Tuning a minibinder against septicolysin

The target is septicolysin, from Bacillales.

Target sequence: MKITLAQAINLLSSLHKKVSDLHVELINIHVIEVPKGETYTPFERTVKVVLQEFTDIQQDLLELKESIQQANLHNQVEWDGSSISMTRAIETAKQLRERLDLLKMMATTQKREYNVHHRSGAIMERIALFDPAAYKKQAEKLSRQVELLSSRIDKVNYTVEIEVPLAAKYLEA

Starting binder: MNVLAKLRGKSKRKQRQILEALLTYFKINLDASPEDAEEAARLIEEGKFEEAAEILDEIFDKAFQ

Here is the predicted structure of the unmutated complex.
């Protein structure tokens, strides 16, 4: 079945949710608590069946993740004057977002603040050792770059198709 | 993800088991940040299961943003 890279990523999320639900089910059914000497009603599903479904979905997760990783290595995004793989583009976007968070923290720092030291009662001055307005300008520029890179990644995610035979099992009505 | 809904109607013992299993799964498979993982673990240890569930939902959402 051919699906977009975006659809494959959504399927990956869905399979992680299914495995999470199987973990919860296993915890619910692996033991039962009843008063000593009393009988109990067997659960509809057995531990063996739940574990088999768990391992079956794990195999599908391995195959799907490999397919996505191959697609990310073999498809490209134009960035900073050159063509880079989707793998590199995605990691670059993560690093830029981390840097943007740091620049935003610097940009929102007050140039000078006064506080009372809670132990001594002395009036303290907190002084920024940098120019917050300059960092605000850098953050704004970086934010636009993050948006541009994210948009280019999204375009690849929504246009590239990959062959995922297992998708028929999960996506067909 | 709605981890809190998965705890509904369970004993405290089962709720802790569920949260610990999901935290372990998310740490291994979803690349949870050390800060989020440590906070969730602390909340589970302290019996603050609703707060731990919220952190686990955040970990899941970040993995697929």
């Amino acid at each position: 079945m051919k699906i977009t890279l975006a659809q494959a990523i959504n399927l990956l999320s869905s399979l992680h949710k299914k495995v999470s639900d199987l973990h919860v089910e296993l915890i619910n059914i692996h033991v039962i608590e009843v008063p000593k000497g009393e009988t109990y009603t067997p659960f509809e599903r057995t531990v063996k069946v739940v574990l088999q479904e768990f391992t079956d979905i794990q195999q599908d997760l391995l195959e799907l993740k490999e397919s996505i990783q191959q697609a990310n290595l073999h498809n490209q995004v134009e960035w900073d004057g050159s063509s880079i793989s989707m793998t590199r583009a995605i990691e670059t976007a993560k690093q830029l977002r981390e840097r943007l968070d740091l620049l935003k923290m610097m940009a929102t720092t007050q140039k000078r603040e006064y506080n009372v030291h809670h132990r001594s009662g002395a009036i303290m001055e907190r002084i920024a050792l940098f120019d917050p307005a300059a960092y605000k300008k850098q953050a704004e520029k970086l934010s636009r770059q993050v948006e541009l890179l994210s948009s280019r990644i999204d375009k690849v995610n929504y246009t590239v198709e990959i062959e995922v035979p297992l998708a028929a099992k999960y996506l067909e009505a | 993800m709605n981890v809190l809904a998965k705890l509904r109607g369970k004993s405290k013992r089962k709720q802790r088991q569920i949260l610990e299993a999901l935290l372990t799964y998310f740490k291994i498979n979803l690349d949870a940040s050390p800060e989020d993982a440590e906070e969730a673990a602390r909340l589970i240890e302290e019996g603050k299961f609703e707060e731990a569930a919220e952190i686990l939902d955040e970990i899941f959402d970040k993995a697929f943003q």

Nothing here is measured in a lab: every structure and every outcome is a computed prediction.

1. Is binding predicted to rise after K14->E and F60->N? Result: No, it falls sharply, and the starting binder remains the parent sequence. Binder K14 normally hydrogen-bonds to the backbone of target N28, while F60, in helix 4, rests against target H16 and K17. With one charge reversed and one ring removed, the variant cannot be placed reliably on the target. Either mutation could be responsible.

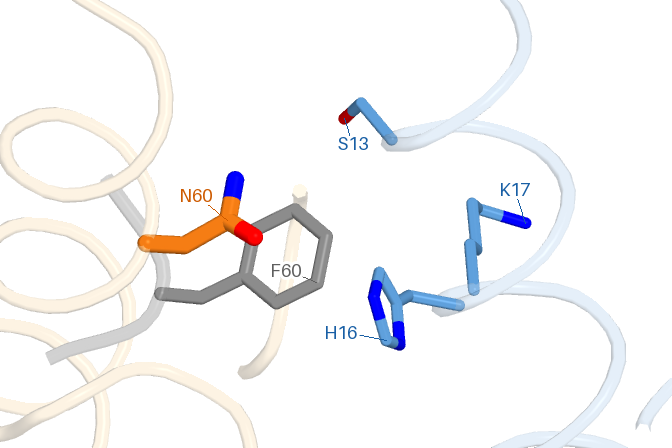
F60->N beside target S13, H16 and K17, with the old side chain in gray, the new one in orange and target residues in blue. These views use one predicted model apiece and draw its polar contacts as dashes; the text goes by what most predictions agree on, which may be fewer bonds.

2. Does the Q17->L variant hold the target more tightly in the model? Result: Seemingly yes, and it becomes the parent sequence. Both side chains reach from binder helix 2 to target I27. Leucine probably suits that hydrophobic partner better than glutamine's polar amide does.

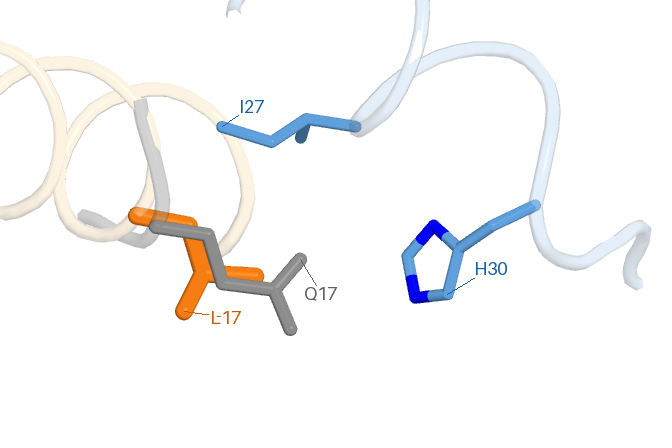
Q17->L near target I27 and H30.

3. Do L17->S and F26->S strengthen predicted binding? Result: No, it gets much weaker. Binder S17 still reaches target I27 but offers little nonpolar surface, and S26 gives up phenylalanine's faint contact with target S20. Binder L22 and Y25 also lose packing against target S20 and H23, respectively, though a few contacts form elsewhere. Shrinking two hydrophobic residues may loosen helix 2, but their effects cannot be separated.

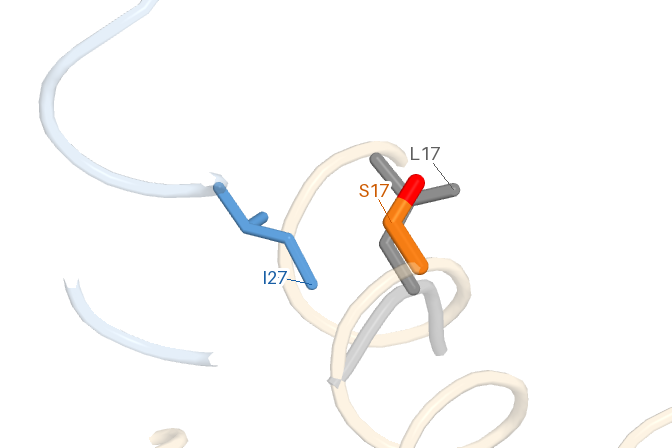
L17->S beside target I27.

4. Does computed binding rise after F26->Y alone? Result: No, it falls steeply. Like phenylalanine, this helix 2 tyrosine only grazes target S20, and its hydroxyl finds no partner on the target. Binder A21 replaces Y25 against target H23, and binder K10 leaves target N28. These modest shifts do not readily explain so large a drop.

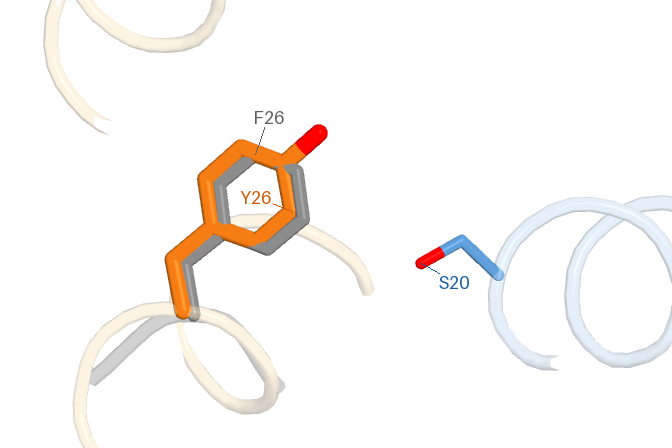
F26->Y beside target S20.

5. Is the variant with L22->F and F64->Y expected to grip more tightly? Result: Seemingly not; its grip loosens greatly, and no dependable bound arrangement emerges. In the parent sequence, L22 lies against target S20, and F64 in helix 4 covers target L12, S13 and H16. A bulkier residue at 22 might crowd the interface, or a hydroxyl at 64 might sit poorly by the target's leucine. This variant cannot tell us which.

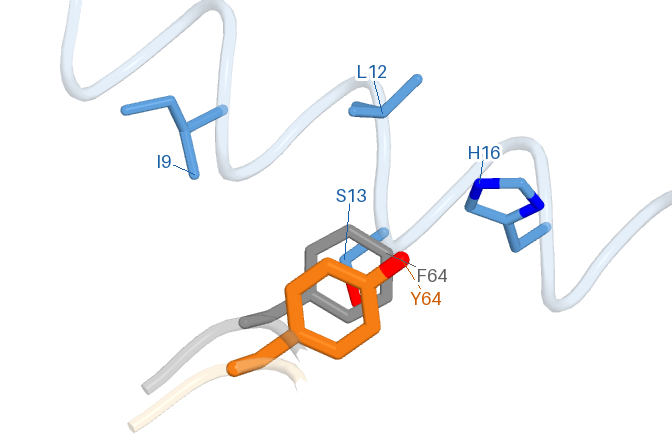
F64->Y near target I9, L12, S13 and H16.

6. Does Y25->N strengthen the binder's modelled hold? Result: No, it gets far weaker. From helix 2, binder Y25 hydrogen-bonds to target H16 and lays its ring against V19 and H23. Asparagine merely brushes target V19 and S20, and binder L17 also loses target I27. The short amide apparently lacks the reach and surface to do either of tyrosine's jobs.

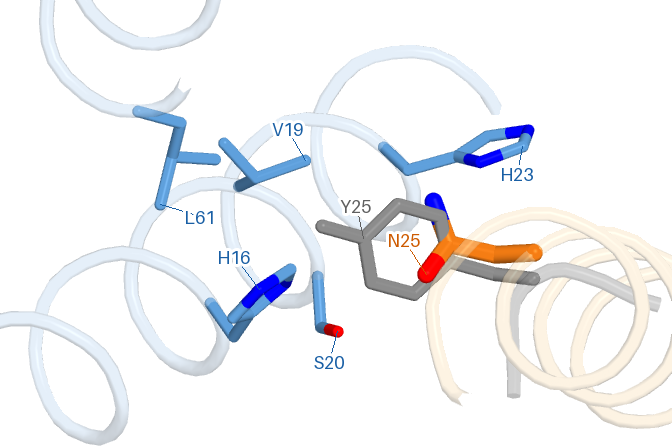
Y25->N among target H16, V19, S20, H23 and L61.

7. Is binding predicted to rise after F60->L? Result: No, it drops a long way. Binder F60 spans target S13, H16 and K17 in the parent sequence, whereas leucine keeps only K17. Binder M1 and K10 lose contacts too, although L22 picks up target V24. Hydrophobicity alone seems insufficient here, and the broad, flat ring probably matters.

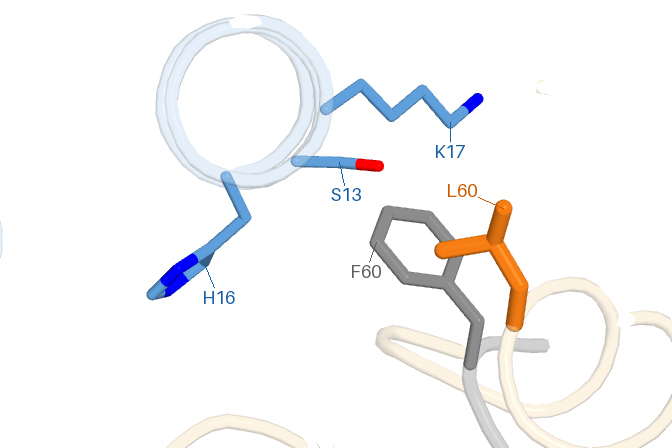
F60->L beside target S13, H16 and K17.

8. Does the K6->Y variant hold on more tightly in the model? Result: Seemingly yes, so Y6 joins L17 in the parent sequence. The original lysine, in helix 1, forms a salt bridge with target D21 and touches V24. Tyrosine hydrogen-bonds to D21 and packs against both residues. The extra packing plausibly outweighs losing the charge pair and binder K10's contact with target N28.

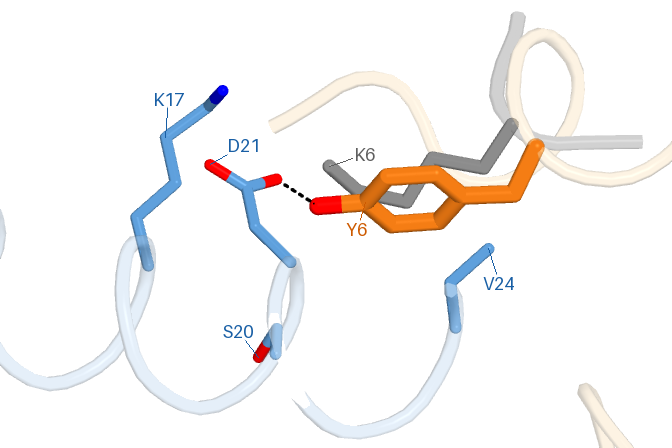
K6->Y near target K17, S20, D21 and V24.

9. Does Y6->V strengthen computed binding? Result: No, it gets much weaker. Valine still touches target V24, but both the hydrogen bond and the packing with D21 disappear, and binder M1 slides from target K17 to S20. A short, nonpolar side chain appears to serve only half of this site.

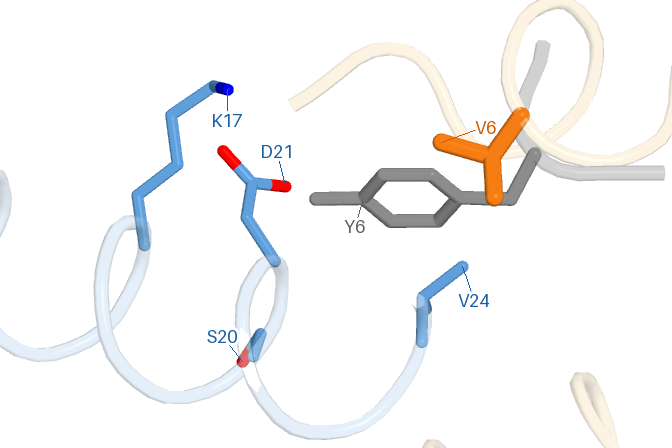
Y6->V near target K17, S20, D21 and V24.

10. Does predicted binding rise after I55->A? Result: No, it stays about flat, and the parent sequence keeps I55. Neither side chain at this helix 4 position makes lasting contact with the target, which is probably why trimming it matters so little.

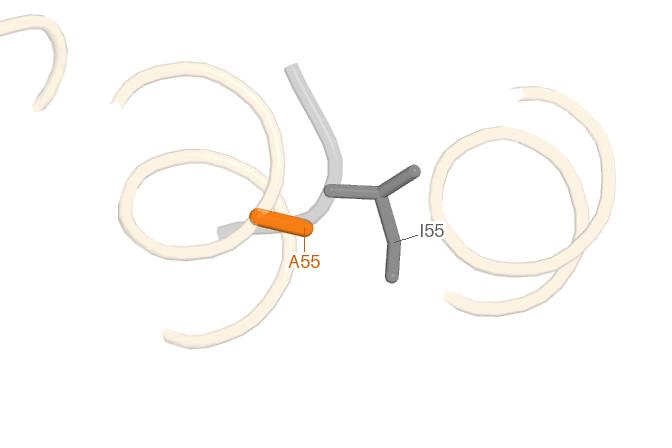
I55->A, with no target residue close enough to draw.

11. Is the N29->Q variant expected to hold the target more tightly? Result: Seemingly not; its grip stays similar, and N29 is retained. This helix 2 asparagine skims target H16. The longer glutamine skims target K65 as well, but such glancing contacts seem to add little.

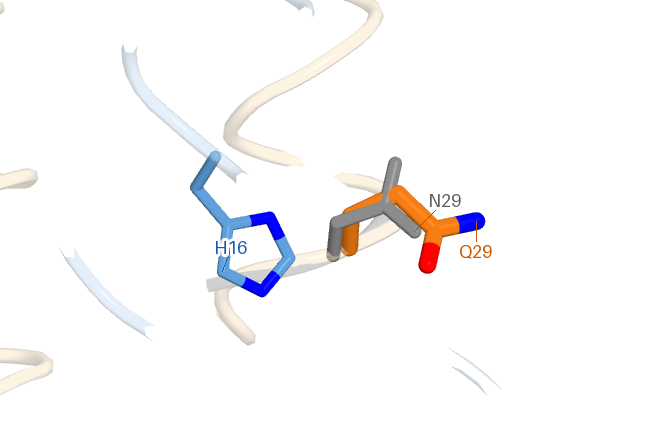
N29->Q beside target H16.

12. Does Y6->H strengthen modelled binding? Result: No, it gets weaker. Histidine preserves the hydrogen bond to target D21 and the contact with V24, but no longer packs against D21. Binder A21 also takes over target H23 from Y25. The drop is milder than with valine, suggesting that both the polar bond and the larger ring contribute.

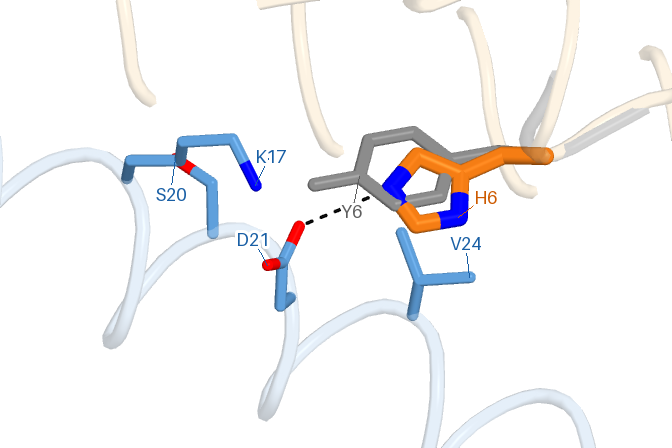
Y6->H near target K17, S20, D21 and V24.

13. Is binding computed to rise after F26->W? Result: No, it falls. Tryptophan forms a hydrogen bond with target S20, which phenylalanine hardly reaches, so the contacts do not explain the loss. The bulky double ring may fit awkwardly. A new hydrogen bond does not guarantee a better design.

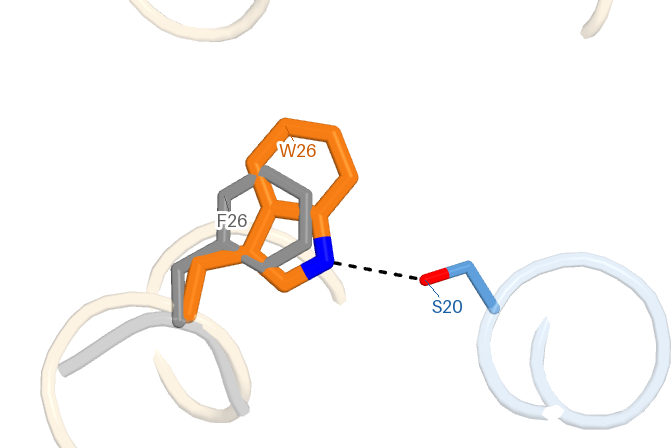
F26->W beside target S20.

14. Does the variant with F26->Y and D57->S grip more tightly in the model? Result: Seemingly yes, and both mutations enter the parent sequence. Binder Y26 now hydrogen-bonds to target S20, Y6 gains packing on S20, and L22 adds target H23. Position 57, in helix 4, has no stable target contact before or after. F26->Y fared badly in variant 4, which had neither Y6 nor S57, so its effect seems to depend on context. Neither mutation can take the credit alone.

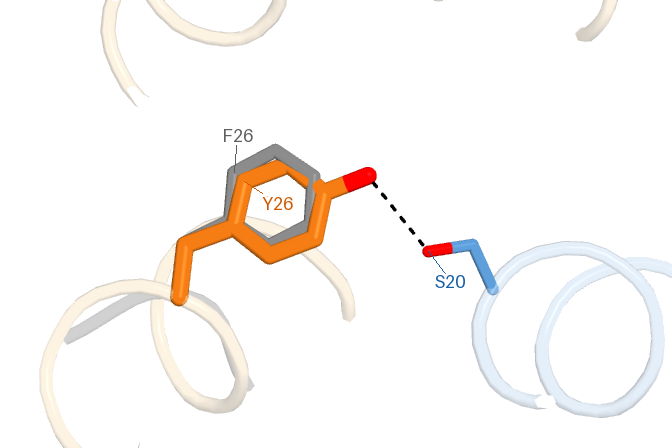
F26->Y beside target S20.

15. Does I18->K strengthen predicted binding? Result: No, it gets far weaker. Binder I18, in helix 2, nestles against target V24 and I27. Lysine instead forms a salt bridge with target D21, and the binder shifts on the target: L17 trades target I27 for V24, while Y6 trades target S20 and V24 for K17. The charge pair appears to be poor compensation for the disrupted hydrophobic packing.

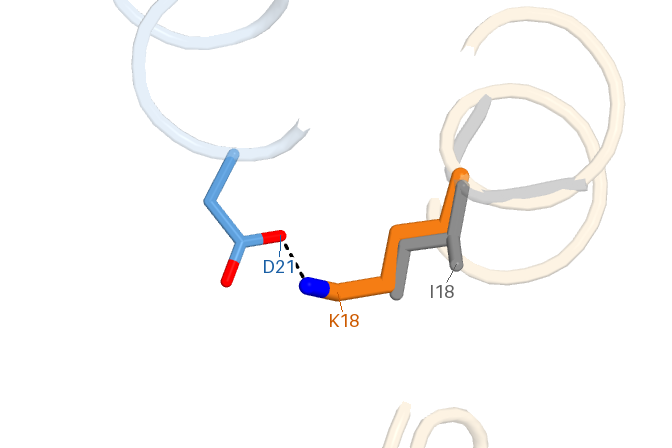
I18->K near target D21, with the old binder overlaid on the new pose.

16. Is binding expected to rise after D31->G and K48->R? Result: No, it stays roughly level, and neither mutation is kept. Both positions lie in binder loops and make no consistent target contact in either form, which fits the lack of change.

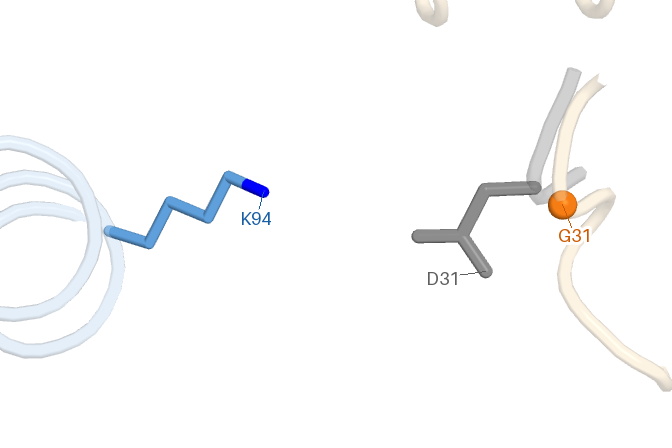
D31->G near target K94.

17. Does Y6->V tighten the modelled grip now that the parent sequence carries Y26 and S57? Result: Seemingly not; the grip loosens drastically. Binder Y6 here packs against target S20, D21 and V24 and hydrogen-bonds to D21. With valine, the model finds no trustworthy placement for the binder. As in variant 9, the side chain is probably too small and too nonpolar.

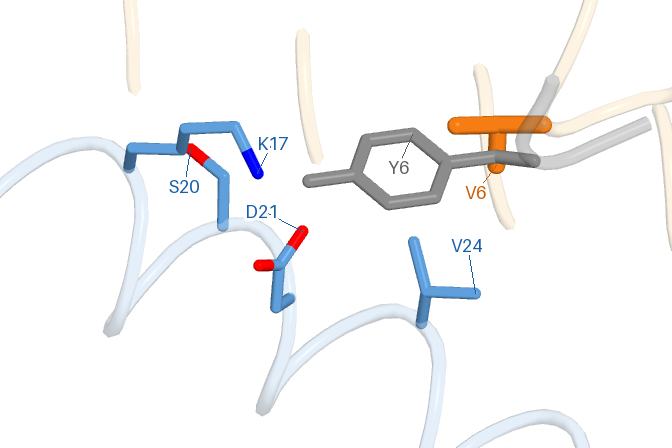
Y6->V near target K17, S20, D21 and V24.

18. Do L22->I and L30->V strengthen computed binding? Result: No, it gets much weaker. Binder L22 lies against target S20 and H23, and the loop residue L30 against target H16. Neither replacement maintains contact. Binder L17 also loses target I27, Y25 loses target H23 while adding packing on H16, and Y26 loses its bond to target S20. Branching closer to the backbone may spoil the fit, though the blame cannot be divided between the mutations.

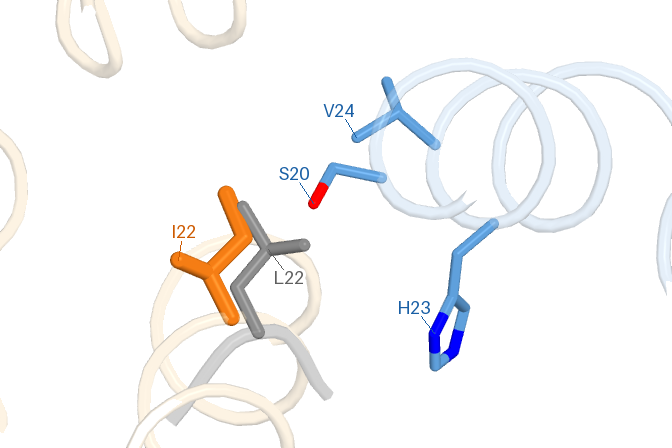
L22->I near target S20, H23 and V24.

The best design is variant 14, carrying K6->Y, Q17->L, F26->Y and D57->S. It is predicted to bind far better than the starting binder, with a confidently modelled interface.

Final binder: MNVLAYLRGKSKRKQRLILEALLTYYKINLDASPEDAEEAARLIEEGKFEEAAEILSEIFDKAFQ

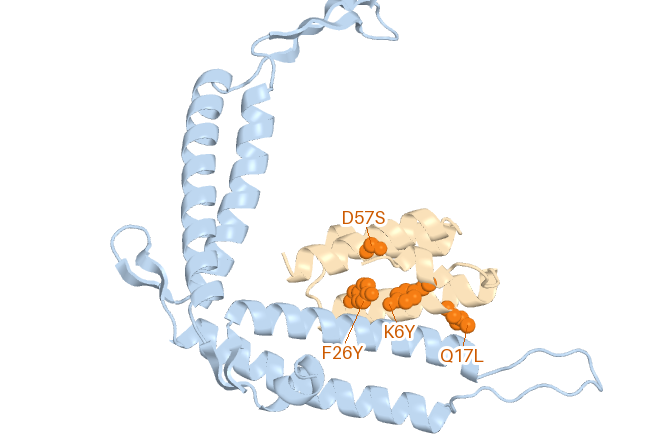
The final complex, with the target in pale blue, the binder in pale orange and the side chains that differ from the start as orange spheres.

What does septicolysin want from a binder? The predictions favor broad packing along its helical surface from L12 to N28, with a few well-placed hydrogen bonds. Target V24 and I27 suit aliphatic side chains, supplied by binder L17 and I18. Tyrosine is the best residue tried at binder position 6, where it covers target S20, D21 and V24 and bonds to D21. Binder Y25 does similar double duty, bonding to target H16 while covering V19 and H23. Around target H16 and K17, binder position 60 favors phenylalanine over leucine.

Binder L22, L30 and F64 also carry the interface and look worth keeping, although they are only mutated alongside another residue. Binder Y26 bonds to target S20, but is favored only in the design that also has Y6 and S57.

The predictions argue against shrinking the aromatics at binder positions 6, 25 and 60, putting tryptophan at 26, or trading hydrophobic packing at 18 for a salt bridge. The mutations tried at the peripheral binder positions 29, 31, 48 and 55 offer no predicted gain.